# Changing a nanobody against an Emiliania huxleyi peptidylprolyl isomerase

Target isomerase: TAPGFKYKFLREGGGEKPQPFQKVFVHYTGYLTDGTRFDTSYKPSYKADLKGAEEPFGFRLNKGKVISGWEGIVSGMTVGQRVVVYIPPEYAYGEQGAGSKIPPNSPLVFYMELVKL

Starting nanobody: QVQLQESGGGLVQAGGSLRLSCAASGNTLSIYAMGWYRQAPGKEREFVAGISDRGTNYADSVKGRFTISRDNAKNTVYLQMNSLKPEDTAVYYCAARRYPRLYNYWGQGTQVTVSS

Computed backbone of the complex, before any changes:
Amino acid sequence: TAPGFKYKFLREGGGEKPQPFQKVFVHYTGYLTDGTRFDTSYKPSYKADLKGAEEPFGFRLNKGKVISGWEGIVSGMTVGQRVVVYIPPEYAYGEQGAGSKIPPNSPLVFYMELVKL
Amino acid sequence: QVQLQESGGGLVQAGGSLRLSCAASGNTLSIYAMGWYRQAPGKEREFVAGISDRGTNYADSVKGRFTISRDNAKNTVYLQMNSLKPEDTAVYYCAARRYPRLYNYWGQGTQVTVSS
């Protein structure tokens, strides 16, 4: 298996490919390689102060706003596409990890859907 | 996607106390760490205190005097500042990190002024 990214298309998109520096909106669920889910954008909020519906995560491409593995994958997607991607730790949170849910040196698996531009 | 609003700053005499609040709104369920930084005039922004599911940590200059805590039901983080000194005078900024970002979201800042 190659040491870089691995990915599998779950649904082909029929829409536009994002341009550099464009704001994009992504639904995702993130997992450790042992299957533990650490985050999802699909969670409905039950609190009065939060949005009650699923809301895609928006960010600008190529601005370093997200882990670099996301930059590479999302730049190659088209609107409507759904993928599962394995991201090595050097393209995720590296040796530091992130919070209690992502230990140091964790590869991550993401289900991702490019929802809109 | 995450907005941070600080409150609780003001003028206080040396030796006094203040409690800062930072309310997070927007997509807060993915937040895994929050904290406070401060910036005095002419100086770089510096870390003050942080809180996550792993616990709390503090800059050496405030350890023992400041306490960070959070109320998950309100998505709010607090900084209890006791035994304040003139050198604590700064703009205090709330910061938050959420997956899958690398960098902090920042609040607008709240001024704390400690007079002699």
């Amino acid at each position: 298996t190659a040491p870089g990214f691995k990915y599998k298309f779950l649904r082909e998109g029929g829409g536009e490919k994002p341009q550099p520096f464009q704001k994009v909106f992504v639904h995702y669920t993130g997992y450790l390689t042992d299957g533990t889910r650490f985050d999802t954008s699909y969670k409905p909020s039950y609190k009065a102060d939060l949005k009650g519906a699923e809301e895609p995560f928006g960010f600008r491409l190529n601005k370093g706003k997200v882990i670099s593995g996301w930059e590479g994958i999302v730049s190659g997607m088209t609107v409507g596409q759904r993928v599962v991607v394995y991201i090595p730790p050097e393209y995720a949170y590296g040796e530091q990890g992130a919070g209690s849910k992502i230990p140091p040196n964790s590869p991550l698996v993401f289900y991702m859907e490019l929802v809109k531009l | 996607q995450v907005q941070l609003q600080e409150s609780g700053g003001g003028l206080v005499q040396a030796g006094g106390s203040l409690r800062l609040s930072c309310a997070a709104s927007g997509n807060t369920l993915s937040i895994y760490a929050m904290g406070w930084y401060r910036q005095a005039p002419g100086k770089e922004r510096e870390f003050v205190a942080g809180i996550s599911d792993r616990g709390t940590n503090y800059a050496d200059s405030v350890k023992g005097r400041f306490t960070i805590s959070r109320d998950n039901a309100k998505n709010t983080v607090y900084l209890q500042m006791n035994s304040l000194k003139p050198e604590d005078t700064a703009v205090y900024y709330c910061a938050a990190r959420r997956y899958p970002r690398l960098y902090n979201y920042w609040g607008q800042g709240t001024q704390v002024t400690v007079s002699s």

The site combined the target's strand residues Tyr28, Phe38, Asp39 and Phe57, helical Trp70, and loops carrying Gly64 to Ile67, Tyr93 and Ala98 to Ile102. The nanobody's CDR3 lay against this largely aromatic and aliphatic surface, flanked by CDR1 and CDR2. Both chains are numbered sequentially, without an antibody numbering scheme.

All structures and binding effects described here were computed, not measured. Each step altered the parent, meaning the best design up to that point, and was judged against it.

1. Y99S was predicted to impair binding. In the parent, CDR3 Tyr99 rested against the target's Phe38, Asp39, Tyr93, Ala98, Lys101 and Ile102, and hydrogen-bonded to the Ala98 backbone. The serine variant could not be placed reliably, probably because so short a side chain could neither fill that space nor reach the same partner.

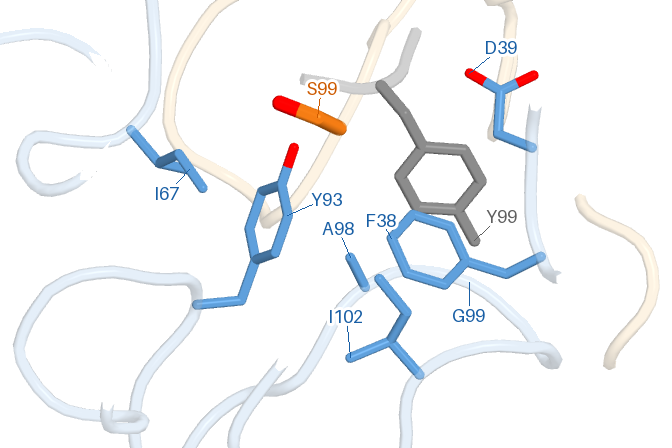
Y99S laid onto the parent's pose near target Phe38, Asp39 and Tyr93, with the old side chain gray, the new one orange and target residues blue. Dashes in these pictures mark polar contacts in a single prediction; the text goes by what most predictions agree on, which may be fewer bonds.

2. Y32F was predicted to be harmless, with no gain, and the parent stayed. Either ring at this CDR1 position lay against the target's Ala98 and Gly99, so the hydroxyl appeared dispensable.

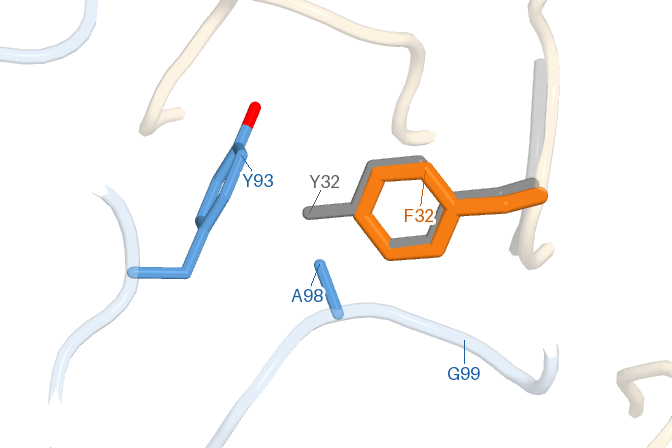
Y32F beside target Tyr93, Ala98 and Gly99.

3. Y103T was predicted to improve binding greatly and was carried forward. CDR3 Tyr103 had leaned on the target's Gly64, whereas threonine only grazed Gly64 and Lys65. These contacts do not explain the gain, though shedding a bulky ring may have let the loop settle better.

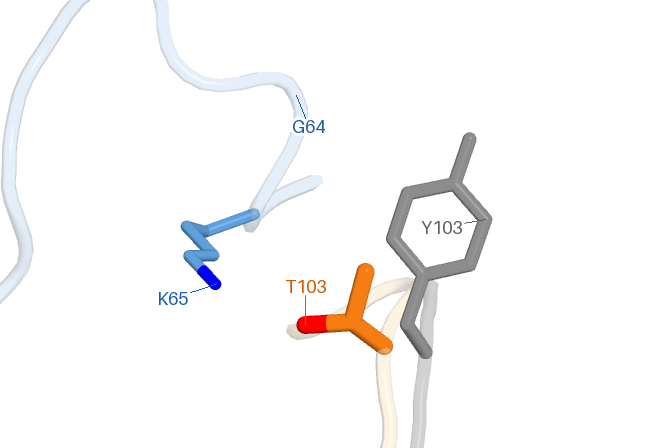
Y103T beside target Gly64 and Lys65.

4. L29F + P100H + Y105F was predicted to be very harmful, and no dependable complex emerged. The binder's Leu29 and Tyr105 had made only glancing contacts. Its Pro100, however, had nestled against target Tyr28, Phe57 and Trp70, with backbone hydrogen bonds to Ile67 and Tyr93. Losing the proline was the likeliest cause, although the three changes were not separated.

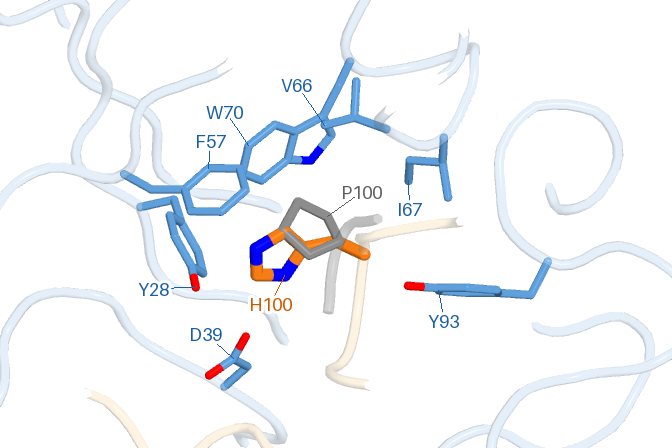
P100H among target Tyr28, Phe57, Ile67, Trp70 and Tyr93.

5. Y32R was predicted to impair binding severely. The binder's ring had covered target Ala98 and Gly99, and with arginine the binding mode became uncertain. A flexible, charged side chain was presumably a poor substitute on this small, uncharged patch.

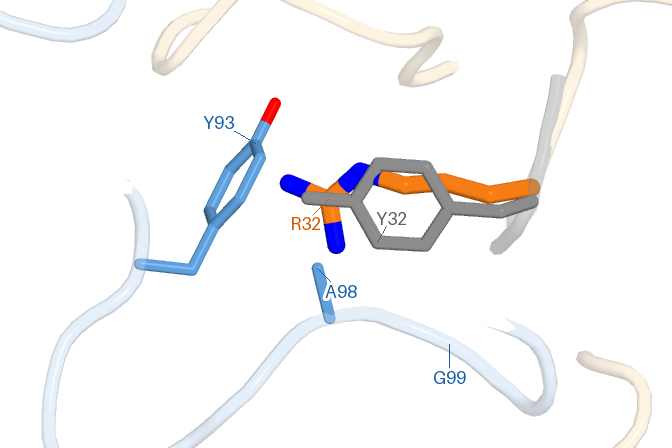
Y32R near target Tyr93, Ala98 and Gly99.

6. L29E left predicted binding essentially unchanged and was not kept. CDR1 Leu29 had just brushed the target's Leu50, while glutamate formed a salt bridge with target Lys43. An ion pair at the rim may earn little, since water already solvates both charges well.

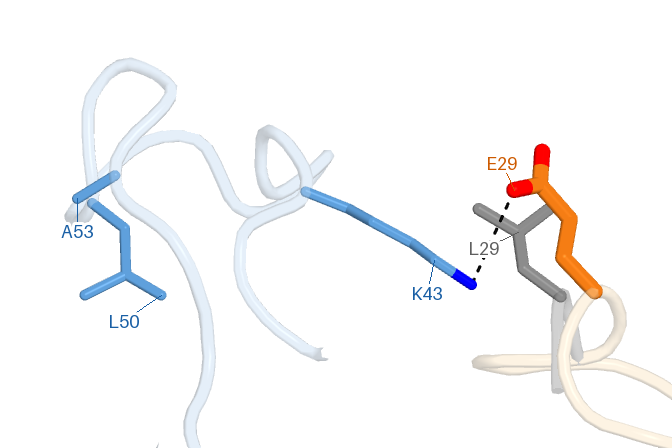
L29E near target Lys43, Leu50 and Ala53.

7. N27Y + R54K + L102P was predicted to be harmful. The binder shifted, its new Tyr27 meeting target Lys47 and its Lys54 approaching the like charge of target Arg37. CDR3 Leu102 had contacted target Val66, Ile67 and Tyr93 and shared a backbone hydrogen bond with Lys65. Proline, which has no amide hydrogen, lost that bond and touched only Lys65 and Val66. The binder's Ser30 and Tyr32 also lost their partners, and new contacts, including a salt bridge from its Asp53 to target Arg37, apparently did not compensate. No single change could be blamed.

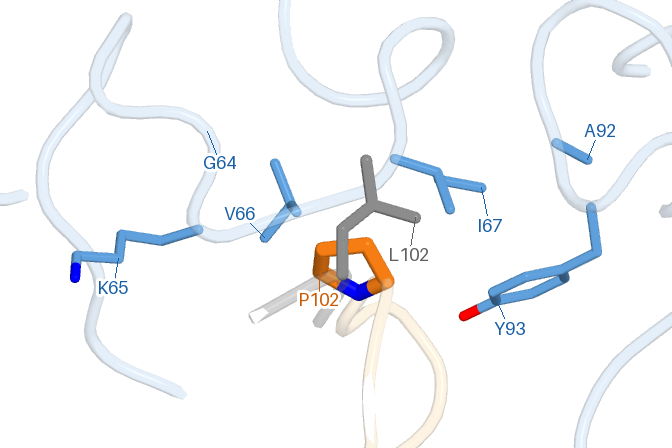
L102P beside target Lys65, Val66, Ile67 and Tyr93.

8. Y99L + R101K + Y105I was predicted to be strongly harmful, leaving no trustworthy placement. It removed the broadly engaged Tyr99 ring from CDR3 along with Arg101, which had lain against target Phe57. The binder's Tyr105 had scarcely reached Phe57, making the first two changes the more plausible culprits.

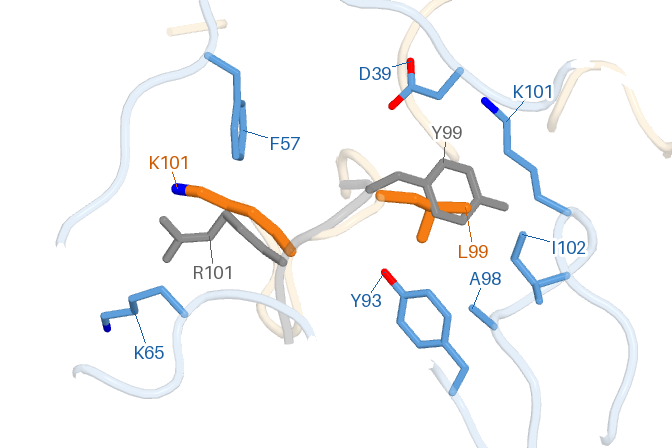
Y99L and R101K near target Asp39, Phe57, Lys65 and Tyr93.

9. T28Q was predicted to be neutral, so the parent stood. Neither threonine nor glutamine at this CDR1 position made a lasting contact with the target.

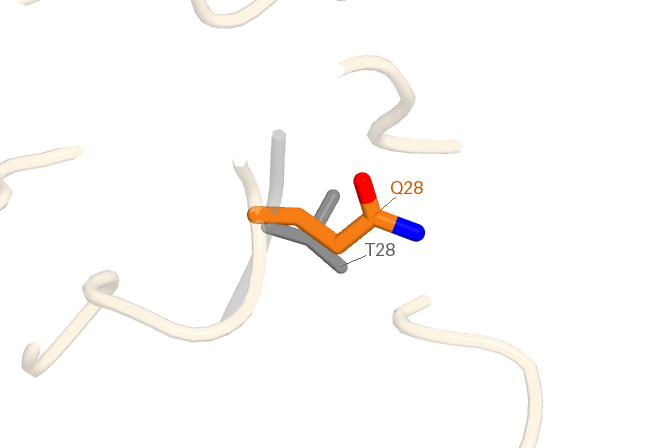
T28Q, with no target residue close enough to be drawn.

10. R54K was predicted to be harmless but no better, and was set aside. CDR2 Arg54 had contacted target Gly99 and Ser100 and hydrogen-bonded to the backbone of target Gly99 and Ile102. Lysine kept only the packing on Gly99, suggesting that those bonds mattered little and that this change alone did not account for step 7.

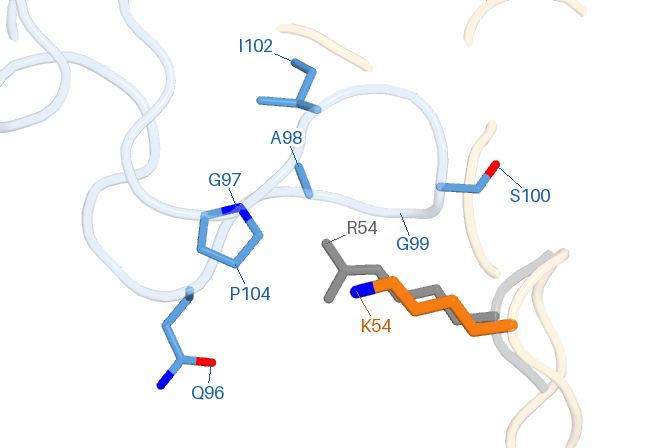
R54K near target Gly99, Ser100 and Ile102.

11. Y99L + R101S + L102M was predicted to impair binding substantially. The binder's Leu99 still reached target Phe38 and Tyr93 but lost the hydrogen bond to Ala98. Its Ser101 bonded to the target's Lys65 backbone and gave up Phe57, while Met102 preserved the leucine's contacts. The nanobody moved, gaining contacts with target Ser100 and Lys101 but pulling its own Ser30 and Tyr32 off their partners. That rearrangement may have been the cost, though it could not be traced to one change.

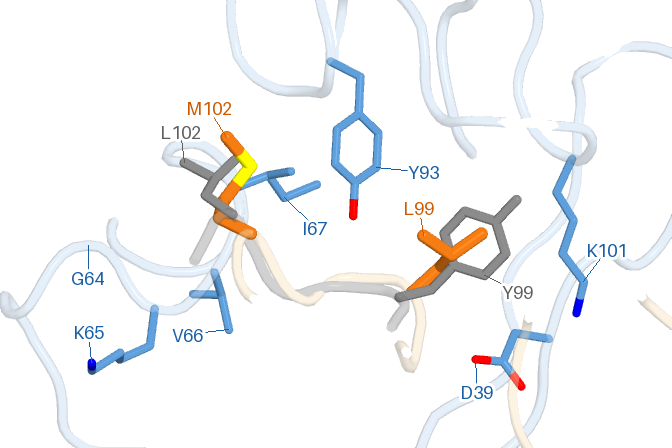
Y99L and L102M near target Asp39, Lys65, Val66, Ile67 and Tyr93.

12. S30W was predicted to be very harmful. CDR1 Ser30 had hydrogen-bonded to the target's Asp39, and the tryptophan variant found no convincing fit. An indole was probably too large for a spot where a small hydroxyl met a carboxylate.

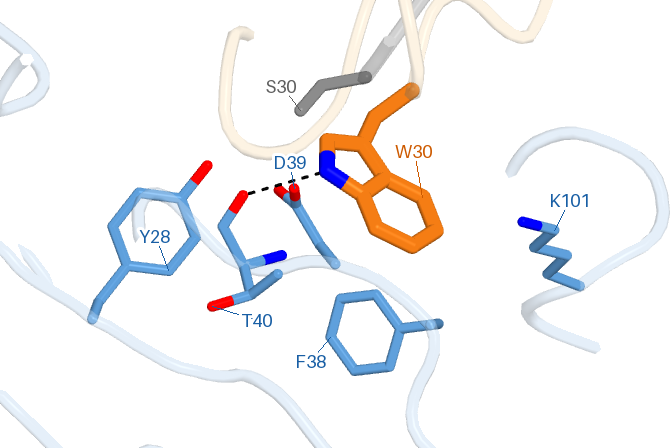
S30W near target Phe38, Asp39 and Thr40.

13. P100F was predicted to impair binding sharply. As with the histidine in step 4, the complex could not be modelled reliably, and this time the position was changed alone. The binder's proline probably both fitted the pocket of target Tyr28, Phe57 and Trp70 and held the backbone ready for its hydrogen bonds, which a larger aromatic residue could not do.

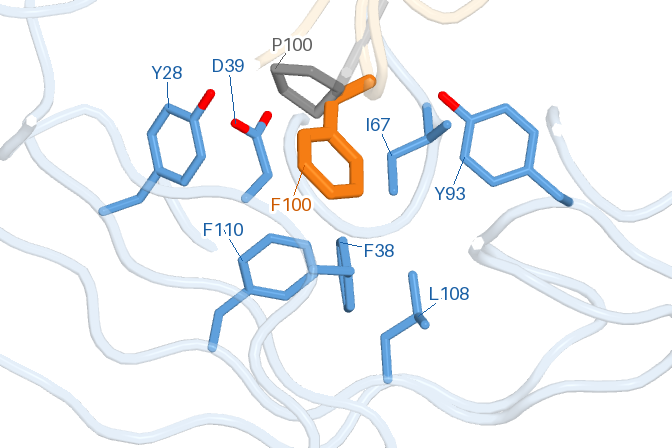
P100F among target Tyr28, Phe38, Ile67 and Tyr93.

14. L102I was predicted to be helpful and gave the new parent. The binder's isoleucine retained the backbone bond to target Lys65 and the packing against Val66, Ile67 and Tyr93, and added contact with Gly64. Branching closer to the backbone may have suited this hydrophobic ledge more snugly.

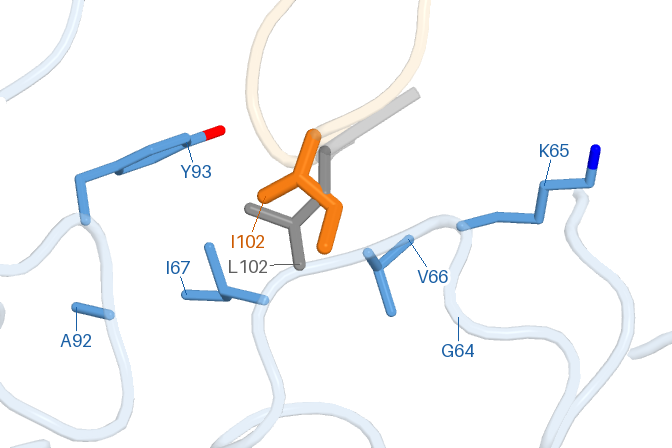
L102I beside target Gly64, Lys65, Val66, Ile67 and Tyr93.

15. L29H + Y32W + R54V was predicted to improve binding, and all three were carried forward. The binder's Leu29 had by now rested on target Pro44, whereas His29 hydrogen-bonded to the target's Thr40 backbone. Trp32 covered target Ala98 and Gly99 as tyrosine had, with a broader ring. Val54 stayed against target Gly99 and Ser100 without arginine's hydrogen bond. The new bond, the larger ring or the compact valine could each have contributed.

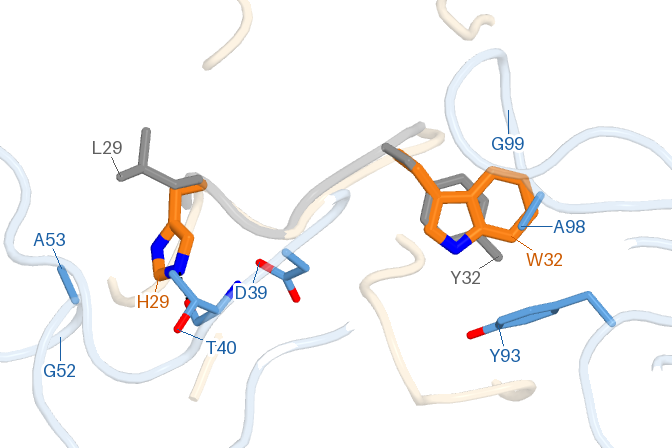
L29H and Y32W near target Asp39, Thr40, Ala98 and Gly99.

16. R101S was predicted to be severely harmful, with the binder's position left unresolved. CDR3 Arg101 had lain against target Phe57, close to the like charge of Lys65, and its backbone had bonded to Tyr93. Serine removed the possible repulsion, but the arginine's packing apparently mattered more. Serine had also missed Phe57 in step 11.

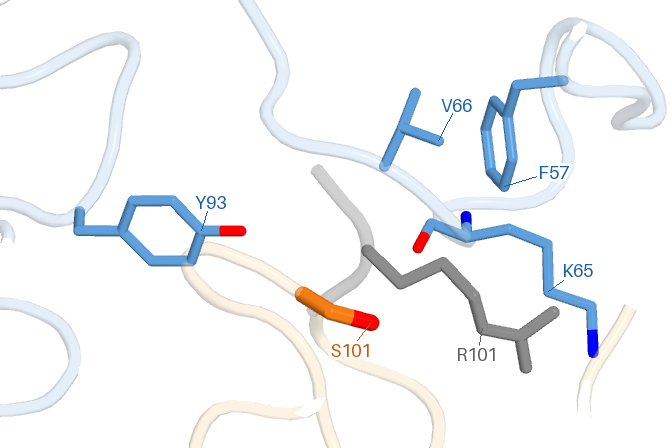
R101S laid onto the parent's pose near target Phe57, Lys65 and Tyr93.

17. Y99Q was predicted to impair binding heavily, and no credible arrangement was found. Glutamine is longer than the serine of step 1 and can form hydrogen bonds, yet it probably could not replace the binder's ring between target Phe38, Tyr93 and Ile102.

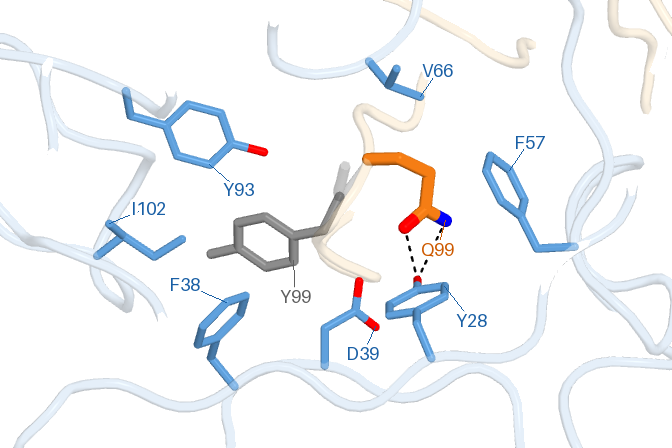
Y99Q among target Phe38, Asp39, Tyr93 and Ile102.

18. W32M was predicted to be harmful. The binder's methionine kept target Ala98 and reached Tyr93, but let go of Gly99. Tyrosine, phenylalanine and tryptophan had all been able to cover Ala98 and Gly99 together, suggesting that this stretch favored a flat ring over a flexible chain.

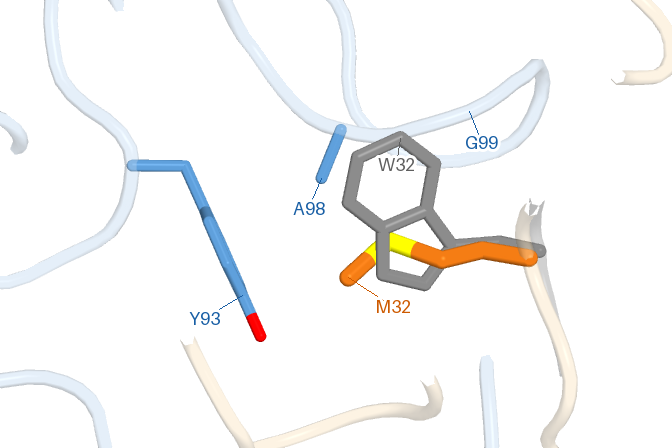
W32M near target Tyr93, Ala98 and Gly99.

19. W32Y + Y99F + R101I was predicted to impair binding greatly. The binder's Tyr32 touched target Ala98 but not Gly99. Phe99 kept the tyrosine's packing but, lacking the hydroxyl, lost the bond to the target's Ala98 backbone. Ile101 contacted target Phe57 and Lys65, and the binder's Pro100 gained Val66. With so much packing retained, the contacts only partly explained the loss. The missing hydrogen bond was one candidate, but was not tested alone.

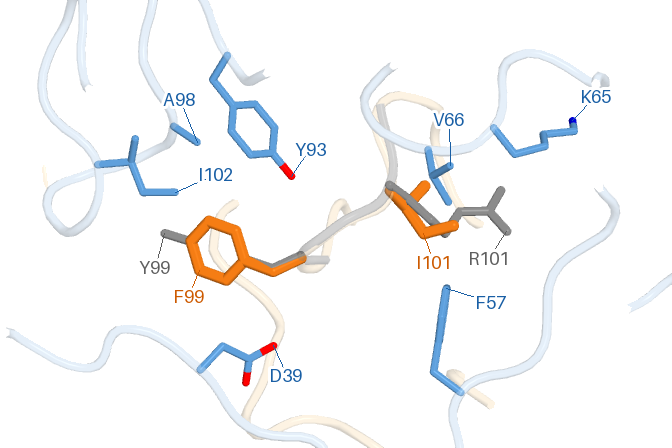
Y99F and R101I near target Phe57, Lys65, Tyr93 and Ala98.

The best design was the one from step 15, carrying L29H + Y32W + R54V + L102I + Y103T. It had a confidently modelled interface and was predicted to bind far better than the start.

Final nanobody: QVQLQESGGGLVQAGGSLRLSCAASGNTHSIWAMGWYRQAPGKEREFVAGISDVGTNYADSVKGRFTISRDNAKNTVYLQMNSLKPEDTAVYYCAARRYPRITNYWGQGTQVTVSS

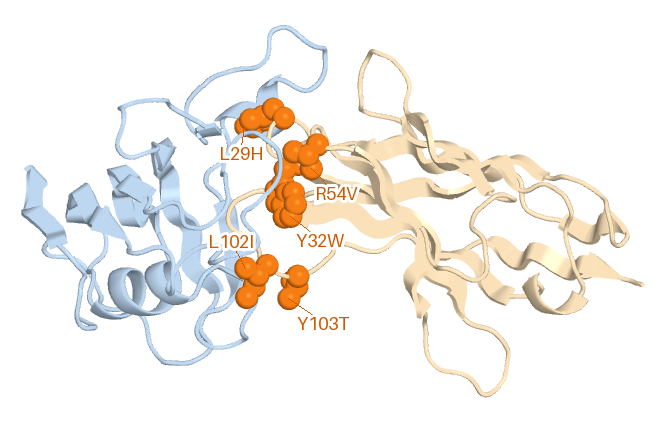
The whole final complex, with the target pale blue, the binder pale orange and side chains that differ from the start as orange spheres.

The predictions favored a binder centered on CDR3. It needed tyrosine at 99, offering a ring to target Phe38 and Tyr93 and a hydrogen bond to Ala98, then proline at 100 in the aromatic pocket and arginine at 101 along target Phe57. Every variant that altered any of these three fared worse. The binder's Arg98 also contacted target Tyr28 and Phe57, but was never varied. Isoleucine was preferred to leucine at 102, against target Val66 and Ile67, and threonine was much preferred to tyrosine at 103.

Around that core, the predictions favored a small hydrogen-bonding residue at binder position 30, facing target Asp39, and an aromatic ring at 32, over target Ala98 and Gly99. Binder positions 28, 29 and 54 were more forgiving, with His29 and Val54 supported only in combination with Trp32. The choices to avoid were bulk at 30 or 100, small or polar replacements for the ring at 99, serine at 101, flexible or charged chains at 32, and combinations that drew CDR1 off its partners.